The surface this binder covers is formed by a helix near the target's C-terminus, the loop that follows it, and a few neighbouring strands and loops. It mixes hydrophobic side chains with charges of both signs. The target is replication factor A protein 3 from the fungal family Russulaceae, or possibly one domain of it, and the binder is a helical miniprotein of 72 residues.

Target sequence: MSNEPVSPRVNAARLKDFIGASHPVRFTGKVLSFSNDETYVLMEASDGGKVKVLLPPPPQPHDVTATFVEVVGTVVDASTIKLLTCIDMGSKLDLAMVNQVIELTFDPEFKGRIF

Starting binder: QNKERVIELFRKILRRLSKQDGNFLYYLTKLDSVEEFLDFLKEKGLDDILEEYSSEDFSDVYYLFKLLVKIQ

Computed backbone of the complex, before any changes:
Amino acid sequence: MSNEPVSPRVNAARLKDFIGASHPVRFTGKVLSFSNDETYVLMEASDGGKVKVLLPPPPQPHDVTATFVEVVGTVVDASTIKLLTCIDMGSKLDLAMVNQVIELTFDPEFKGRIF
Amino acid sequence: QNKERVIELFRKILRRLSKQDGNFLYYLTKLDSVEEFLDFLKEKGLDDILEEYSSEDFSDVYYLFKLLVKIQ
Repeated sequence: MSNEPVSPRVNAARLKDFIGASHPVRFTGKVLSFSNDETYVLMEASDGGKVKVLLPPPPQPHDVTATFVEVVGTVVDASTIKLLTCIDMGSKLDLAMVNQVIELTFDPEFKGRIF
Repeated sequence: QNKERVIELFRKILRRLSKQDGNFLYYLTKLDSVEEFLDFLKEKGLDDILEEYSSEDFSDVYYLFKLLVKIQ
């Protein structure tokens, strides 16, 4: 029924466009490090930007266990996402190619027709 | 690497298929191999593109389509 994606796929540069959105985004990237208190994980986005992904507070477990993941979450600010769910993308992923695919989904030629 | 060439091929296929059938992404989810992908493209009349690019280019593009529909 709906032609709009429920959770658009984004890179770091596009996060600012979704601040305050009522819907989550899908963010693909590489896990770099966890904060010392494990309140967030730092990720490298498909475009190379650094994004903080806020984790659920302990004792609630989080699913961030792979090197490459897709985070479904709500945008808090231009560099921060609050985690809702995490999808394992394995130990090898070409982020630059993922980024090109993401950018094509926002291309005016295709946006609103296919994506 | 030939990333720009692969993205240009990806864009060409998107453009041509979207003009024929707006639901082509659904049919792509049903493909199980690069060979089936090439047969699909041939069936859709994209023979000119099939002759222009290498088999490696089509393998890379097929992977991107599967990534696109899987991430969905």

All the structures and binding effects we discuss come from prediction, and none from a laboratory test. Each design mutates the best binder so far, the parent, and is compared with it. Mutated residues belong to the binder, and the partners they touch belong to the target.

## Design 1: Helices 1 and 2

We begin with F10->I + R15->L + S18->E + L25->Q. In the parent, F10 rests on L104, R15 forms a salt bridge with E109, S18 hydrogen-bonds to R113 beside I114, and L25 meets I114 and F115.

Together, these mutations are predicted to make the binder bind worse. It cannot be placed reliably, so we have no new contacts to read. Losing a charge pair and hydrophobic cover could both matter.

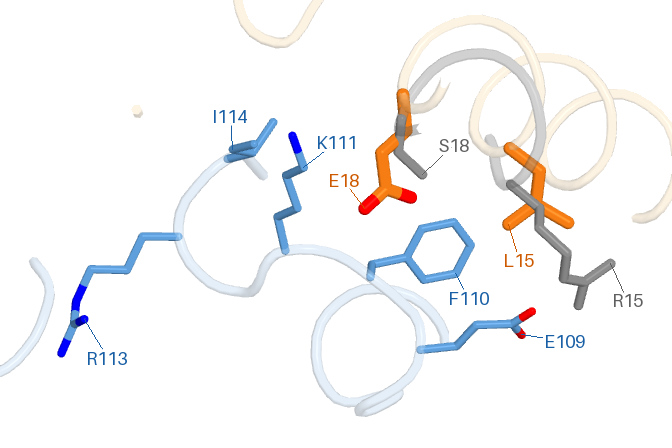
S18->E and R15->L near target E109, F110, R113 and I114, with old side chains gray, new ones orange and target residues blue. Only one of the repeated predictions is pictured each time, with dashes for its possible hydrogen bonds; a bond that most other predictions lack is treated as absent in the text.

## Design 2: Across three helices

Next comes I7->V + R11->N + F24->Q + L68->F. I7 touches Q100, R11 pairs with D107 and E109 while lying against F110, F24 meets I114, and L68 sits on V101 and F115.

Consider the result, which is much weaker predicted binding and no dependable pose. A polar group at 24 or a bulky ring at 68 might disturb hydrophobic packing, but we cannot separate the causes.

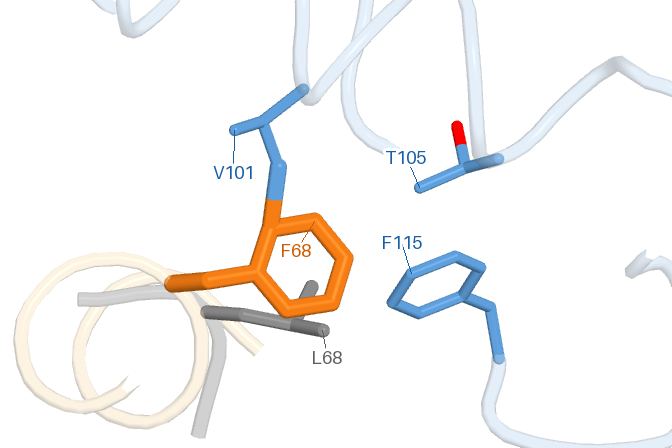
L68->F beside target V101, T105 and F115.

## Design 3: Positions 11 and 71

R11->L + I71->A replaces the arginine that pairs with D107 and E109, along with an isoleucine near the binder's end. I71 touches R9, E70 and M89, and its backbone hydrogen-bonds to R9.

The likely effect is that predicted binding gets much weaker. The binder's position is again uncertain. Leucine cannot form salt bridges and alanine offers little surface, though neither mutation is tested alone.

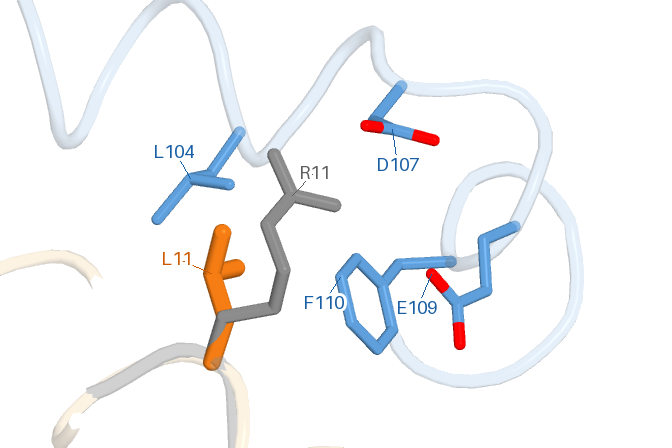
R11->L, overlaid on the parent's pose, with target L104, D107, E109 and F110.

## Design 4: From end to end

Now take K3->M + S18->T + L64->F + Q72->N. K3 lies against M97, S18 meets R113 and I114, L64 covers M97 and V101, and Q72 only grazes R9 and R26.

This set makes the modelled binder bind worse, and no trustworthy pose emerges. Phenylalanine may crowd the target helix, or threonine's branch may fit poorly at 18, but these are guesses.

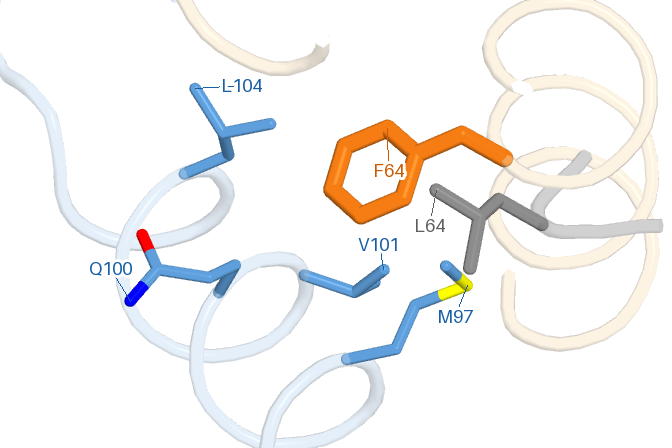
L64->F beside target M97, Q100, V101 and L104.

## Design 5: The loop after helix 1

G22->P changes a loop glycine that has no lasting contact with the target.

Consider this mutation, which tends to leave predicted binding alone. The proline just brushes R113 and I114. The loop apparently accepts a stiffer residue, but that adds little to the interface.

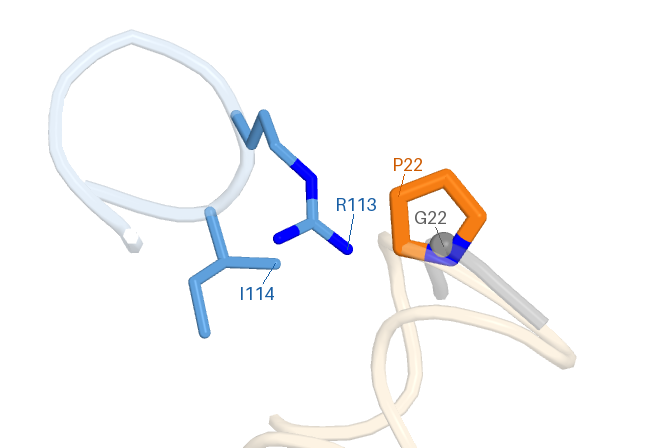
G22->P near target R113 and I114.

## Design 6: Positions 11 and 68

R11->N + L68->Y alters the arginine beside D107, E109 and F110, and the leucine on V101 and F115.

The expected effect is that binding gets much weaker, with no reliable pose. Design 2 also combines asparagine at 11 with a ring at 68, so either could be responsible. Tyrosine would bring both bulk and a hydroxyl to a hydrophobic spot.

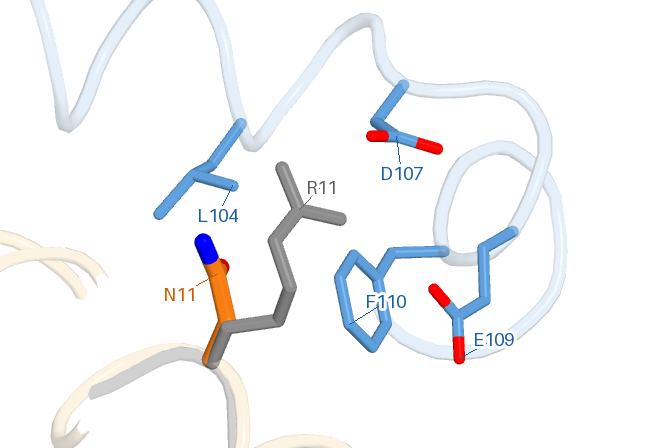
R11->N, overlaid on the parent's pose, with target L104, D107, E109 and F110.

## Design 7: Position 11 alone

R11->A cuts back the side chain that reaches D107, E109 and F110.

The binder is predicted to bind about as well as before. A11 touches L104. Elsewhere, binder L67 gains M89, and the backbone hydrogen bond to target R9 passes from binder I71 to L68.

So the salt bridges of R11 look dispensable. The earlier losses more likely come from the accompanying mutations, or from asparagine and leucine specifically.

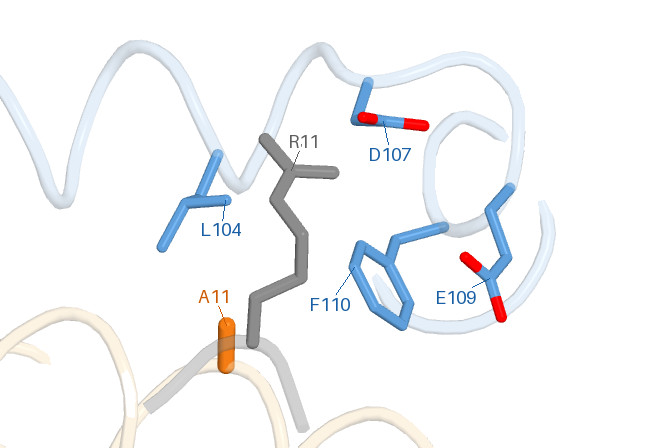
R11->A near target L104, D107, E109 and F110.

## Design 8: Around the rim

Here we have K3->R + K19->E + Y63->F + K70->R. K3 rests on M97, while K19, Y63 and K70 only skim R113, L93 and R9, respectively.

Consider this combination, which improves predicted binding and becomes the parent. R3 forms a salt bridge with D94 and touches A96 and M97. F63 settles against L93, while E19 stays peripheral. Binder R70 pairs with target E70 and hydrogen-bonds through its backbone to R9, despite the nearby positive charges of R9 and R26.

Binder L14 also gains I114, and L67 engages R9 and M89 as I71 releases R9. The new charge pairs and packing plausibly help, but no single mutation can take the credit.

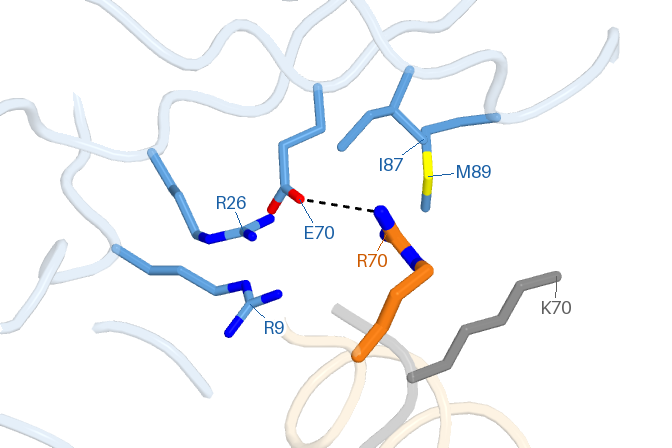
K70->R among target R9, R26, E70, I87 and M89.

## Design 9: Positions 3 and 71

R3->Y + I71->D replaces the arginine on D94, A96 and M97, and an isoleucine that now only grazes R26.

The likely effect is that modelled binding gets neither stronger nor weaker, so we keep the parent. Y3 hydrogen-bonds to the backbone of A96 and lies against A96, M97 and Q100, perhaps making up for the lost salt bridge. D71 stays marginal.

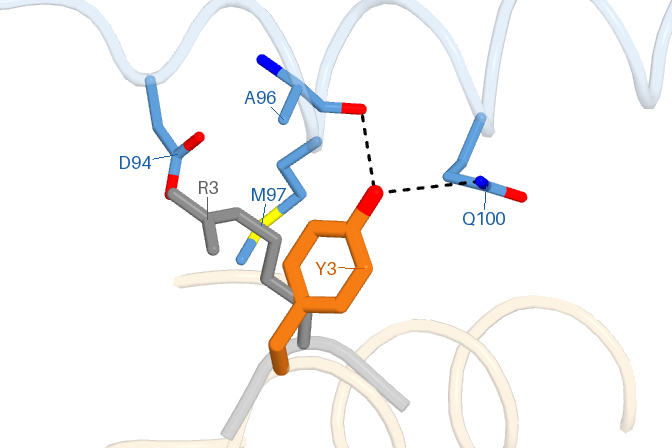
R3->Y beside target D94, A96, M97 and Q100.

## Design 10: Two leucines

In L14->F + L68->Y, both leucines become aromatic. L14 nestles against F110, I114 and F115. L68 also meets F115, and its backbone hydrogen-bonds to R9.

The pair is predicted to make the binder bind much worse, and its position cannot be pinned down. Two larger side chains may overfill the space around F115. Every design with a ring at 68 fares badly, though always alongside other mutations.

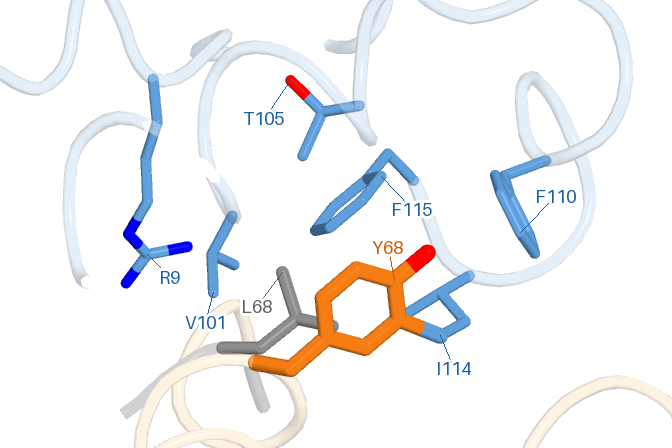
L68->Y near target R9, V101, T105 and F115.

## Design 11: Position 14 alone

L14->W puts the largest side chain where leucine meets F110, I114 and F115.

Consider this swap, which tends to worsen predicted binding. W14 keeps only F110. Binder S18 loses R113 and I114, and R11 loses D107, although L25 picks up I114. The indole probably holds helix 1 away from the target's terminal loop.

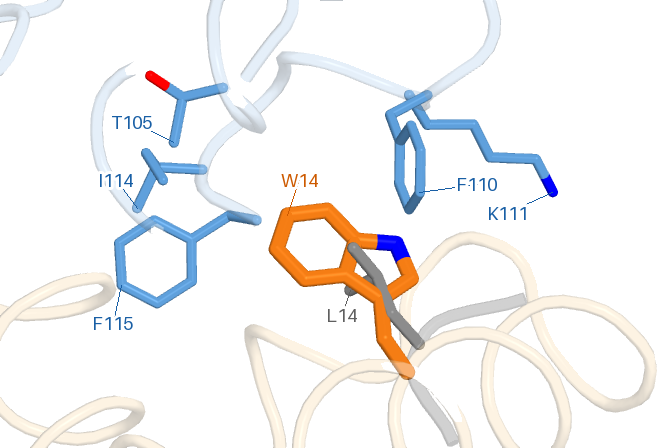
W14 from L14->W beside target F110, I114 and F115.

## Design 12: Two glycines

I7->G + F63->G strips away the side chains that cover M97 and Q100 from helix 1, and L93 from helix 5.

The expected effect is that binding gets weaker. The glycines hardly reach Q100 and M97, respectively. Binder L67 loses its hydrogen bond to R9, while a few contacts appear elsewhere. Glycine both removes packing surface and tends to destabilize helices, and either could explain the loss.

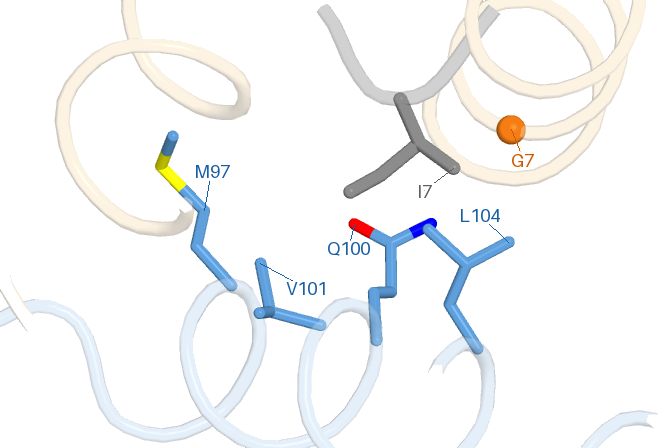
I7->G near target M97, Q100, V101 and L104.

## Design 13: A loop and the tail

G22->P + Q72->T changes two peripheral residues. G22 now brushes I114, and Q72 brushes R26 and I87.

These mutations are predicted to make the binder bind better, and both carry forward. The same light touches remain, so the contacts do not explain the gain. Proline alone was neutral in an earlier parent, which hints at a role for threonine without establishing it.

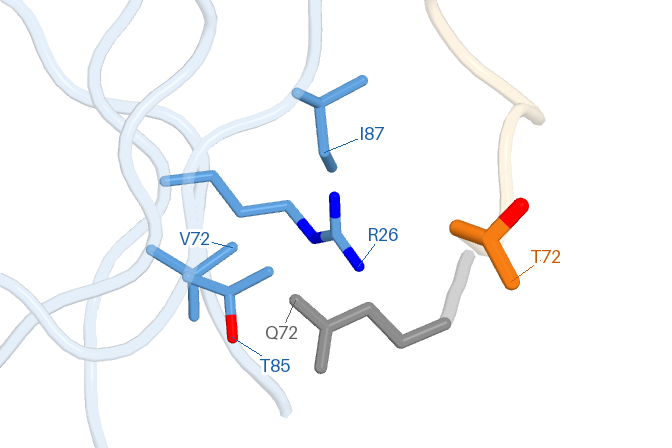
Q72->T near target R26, V72, T85 and I87.

## Design 14: Position 67

L67->W enlarges a helix 5 residue that rests on M89 and hydrogen-bonds through its backbone to R9.

Consider this mutation, which greatly improves predicted binding and gives us a new parent. W67 keeps the backbone bond, lies against R9, M89, V98, V101 and I102, and hydrogen-bonds to target E70. Binder L68 gains V101, while R11 lets go of D107.

The indole appears to fill a pocket between the target's helix and strands that leucine leaves partly empty. Its ring NH also suits the carboxylate there.

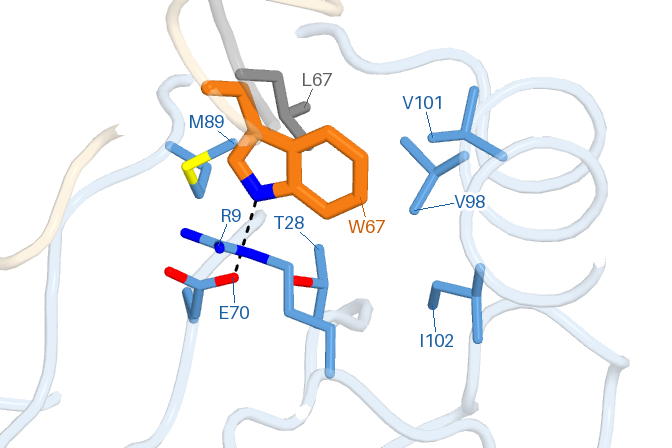
L67->W among target R9, E70, M89, V98, V101 and I102.

## Design 15: Positions 70 and 71

R70->A + I71->L changes the binder's tail. R70 pairs with target E70, sits near R9 and R26, and makes a backbone hydrogen bond to R9. The backbone of I71 now bonds to R26.

The likely effect is that predicted binding stays about level, so the parent stands. A70 has no persistent contact, L71 skims R26, and binder R11 regains D107. Perhaps the lost attraction is offset by relief from the neighbouring positive charges.

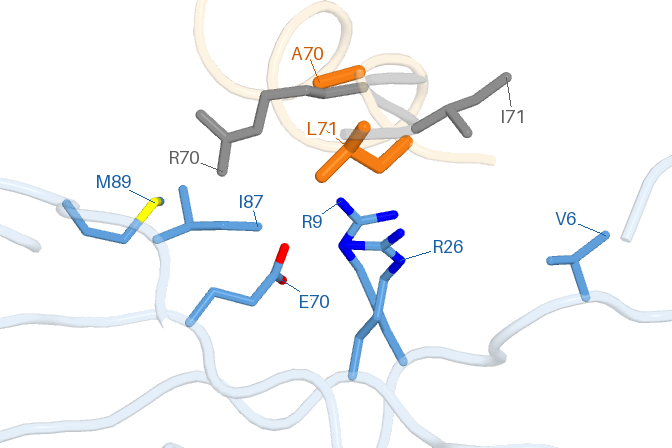
R70->A and I71->L near target R9, R26, E70 and I87.

## Design 16: A leucine isomer

L14->I keeps the size of the side chain that meets F110, I114 and F115, but moves its branch.

This makes the modelled binder bind worse. I14 has the same partners, and the other shifts are small, including the loss of binder I71's bond to R26. The contacts offer no clear explanation, though branching next to the backbone may suit the helix or this site less well.

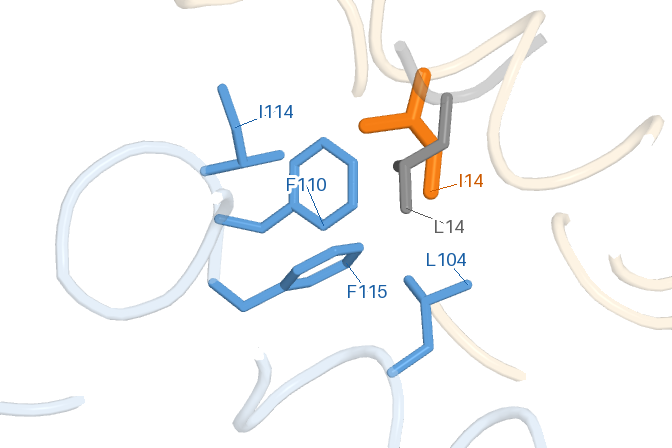
L14->I beside target L104, F110, I114 and F115.

## Design 17: Positions 7 and 26

I7->V + Y26->F trims the isoleucine on M97 and Q100, and a binder tyrosine with no regular target contact.

Consider this pair, which tends to leave predicted binding alone and is not kept. V7 retains Q100 but loses M97, F26 stays clear of the target, and binder R11 regains D107. Position 7 seems to tolerate a modest trim, so valine is an unlikely sole cause of the loss in design 2.

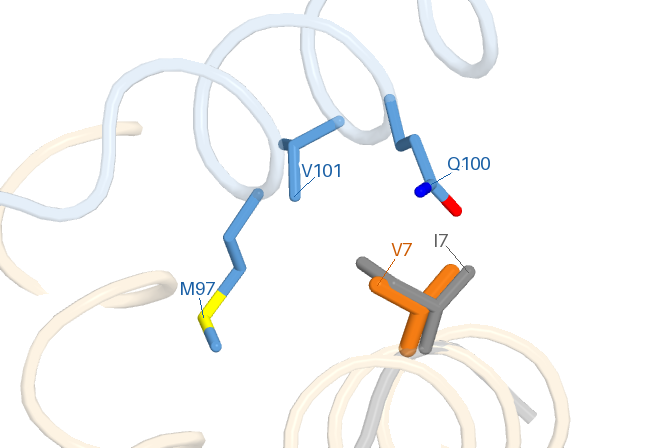
I7->V beside target M97, Q100 and V101.

## Design 18: Shifting the charge

R3->E + S18->D + R70->Q + I71->V removes two positive charges and adds two negative ones. R3 pairs with D94, and S18 hydrogen-bonds to R113. Binder R70 engages target E70 and R9, and I71 bonds to R26.

The expected effect is that binding gets much weaker. E3 now faces the like charge of D94, and Q70 and V71 make only glancing contacts. D18 does form a salt bridge with R113, but the design loses regardless. Since designs 9 and 15 tolerate losing either arginine, repulsion at position 3 is a plausible cause, though it is not isolated.

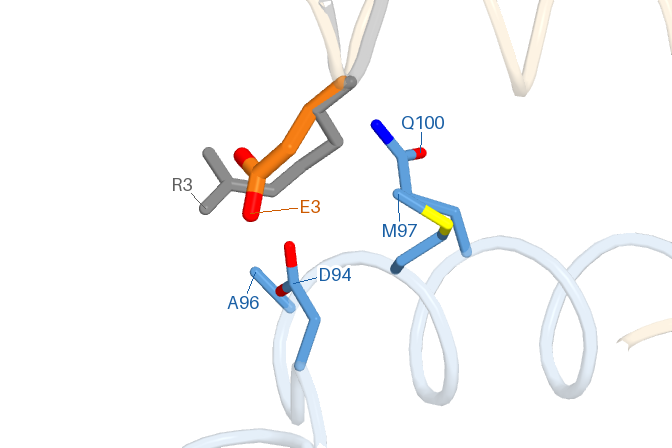
R3->E beside target D94, A96, M97 and Q100.

## What this target wants

The best binder is design 14, with much stronger predicted binding than the start and a confidently modelled interface. It carries K3->R + K19->E + G22->P + Y63->F + L67->W + K70->R + Q72->T.

Final binder: QNRERVIELFRKILRRLSEQDPNFLYYLTKLDSVEEFLDFLKEKGLDDILEEYSSEDFSDVYFLFKWLVRIT

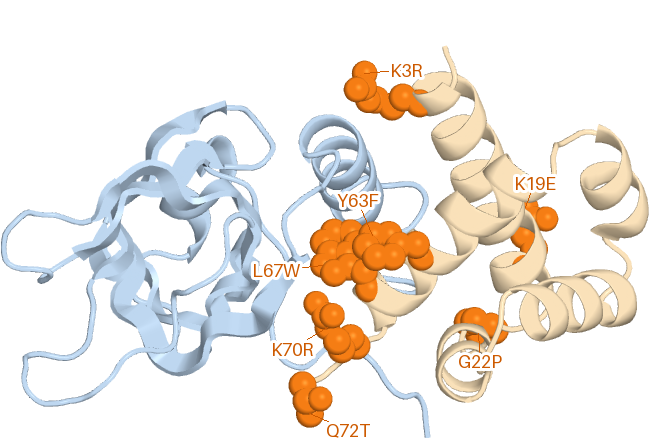
The final complex, with the target pale blue, the binder pale orange and side chains that differ from the start as orange spheres.

The predictions favor two hydrophobic anchors with different needs. Binder position 67 benefits from tryptophan, which reaches target M89, V98, V101 and I102 and hydrogen-bonds to E70. Position 14, against target F110, I114 and F115, prefers leucine to either tryptophan or isoleucine.

Around those anchors, the favored binder covers the target helix with I7, F10, L64 and L68, meets L93 with F63, and touches F115 with L25. It keeps a small polar S18 by target R113 and a positive R15 by E109, although these are never varied alone. Arginine or tyrosine suits position 3, and the salt bridges from binder positions 11 and 70 appear optional.

With the caution that they come from combined mutations, the predictions also argue against aromatic rings at 68, glycines at 7 and 63, and acidic residues at 3 and 18, particularly one facing target D94.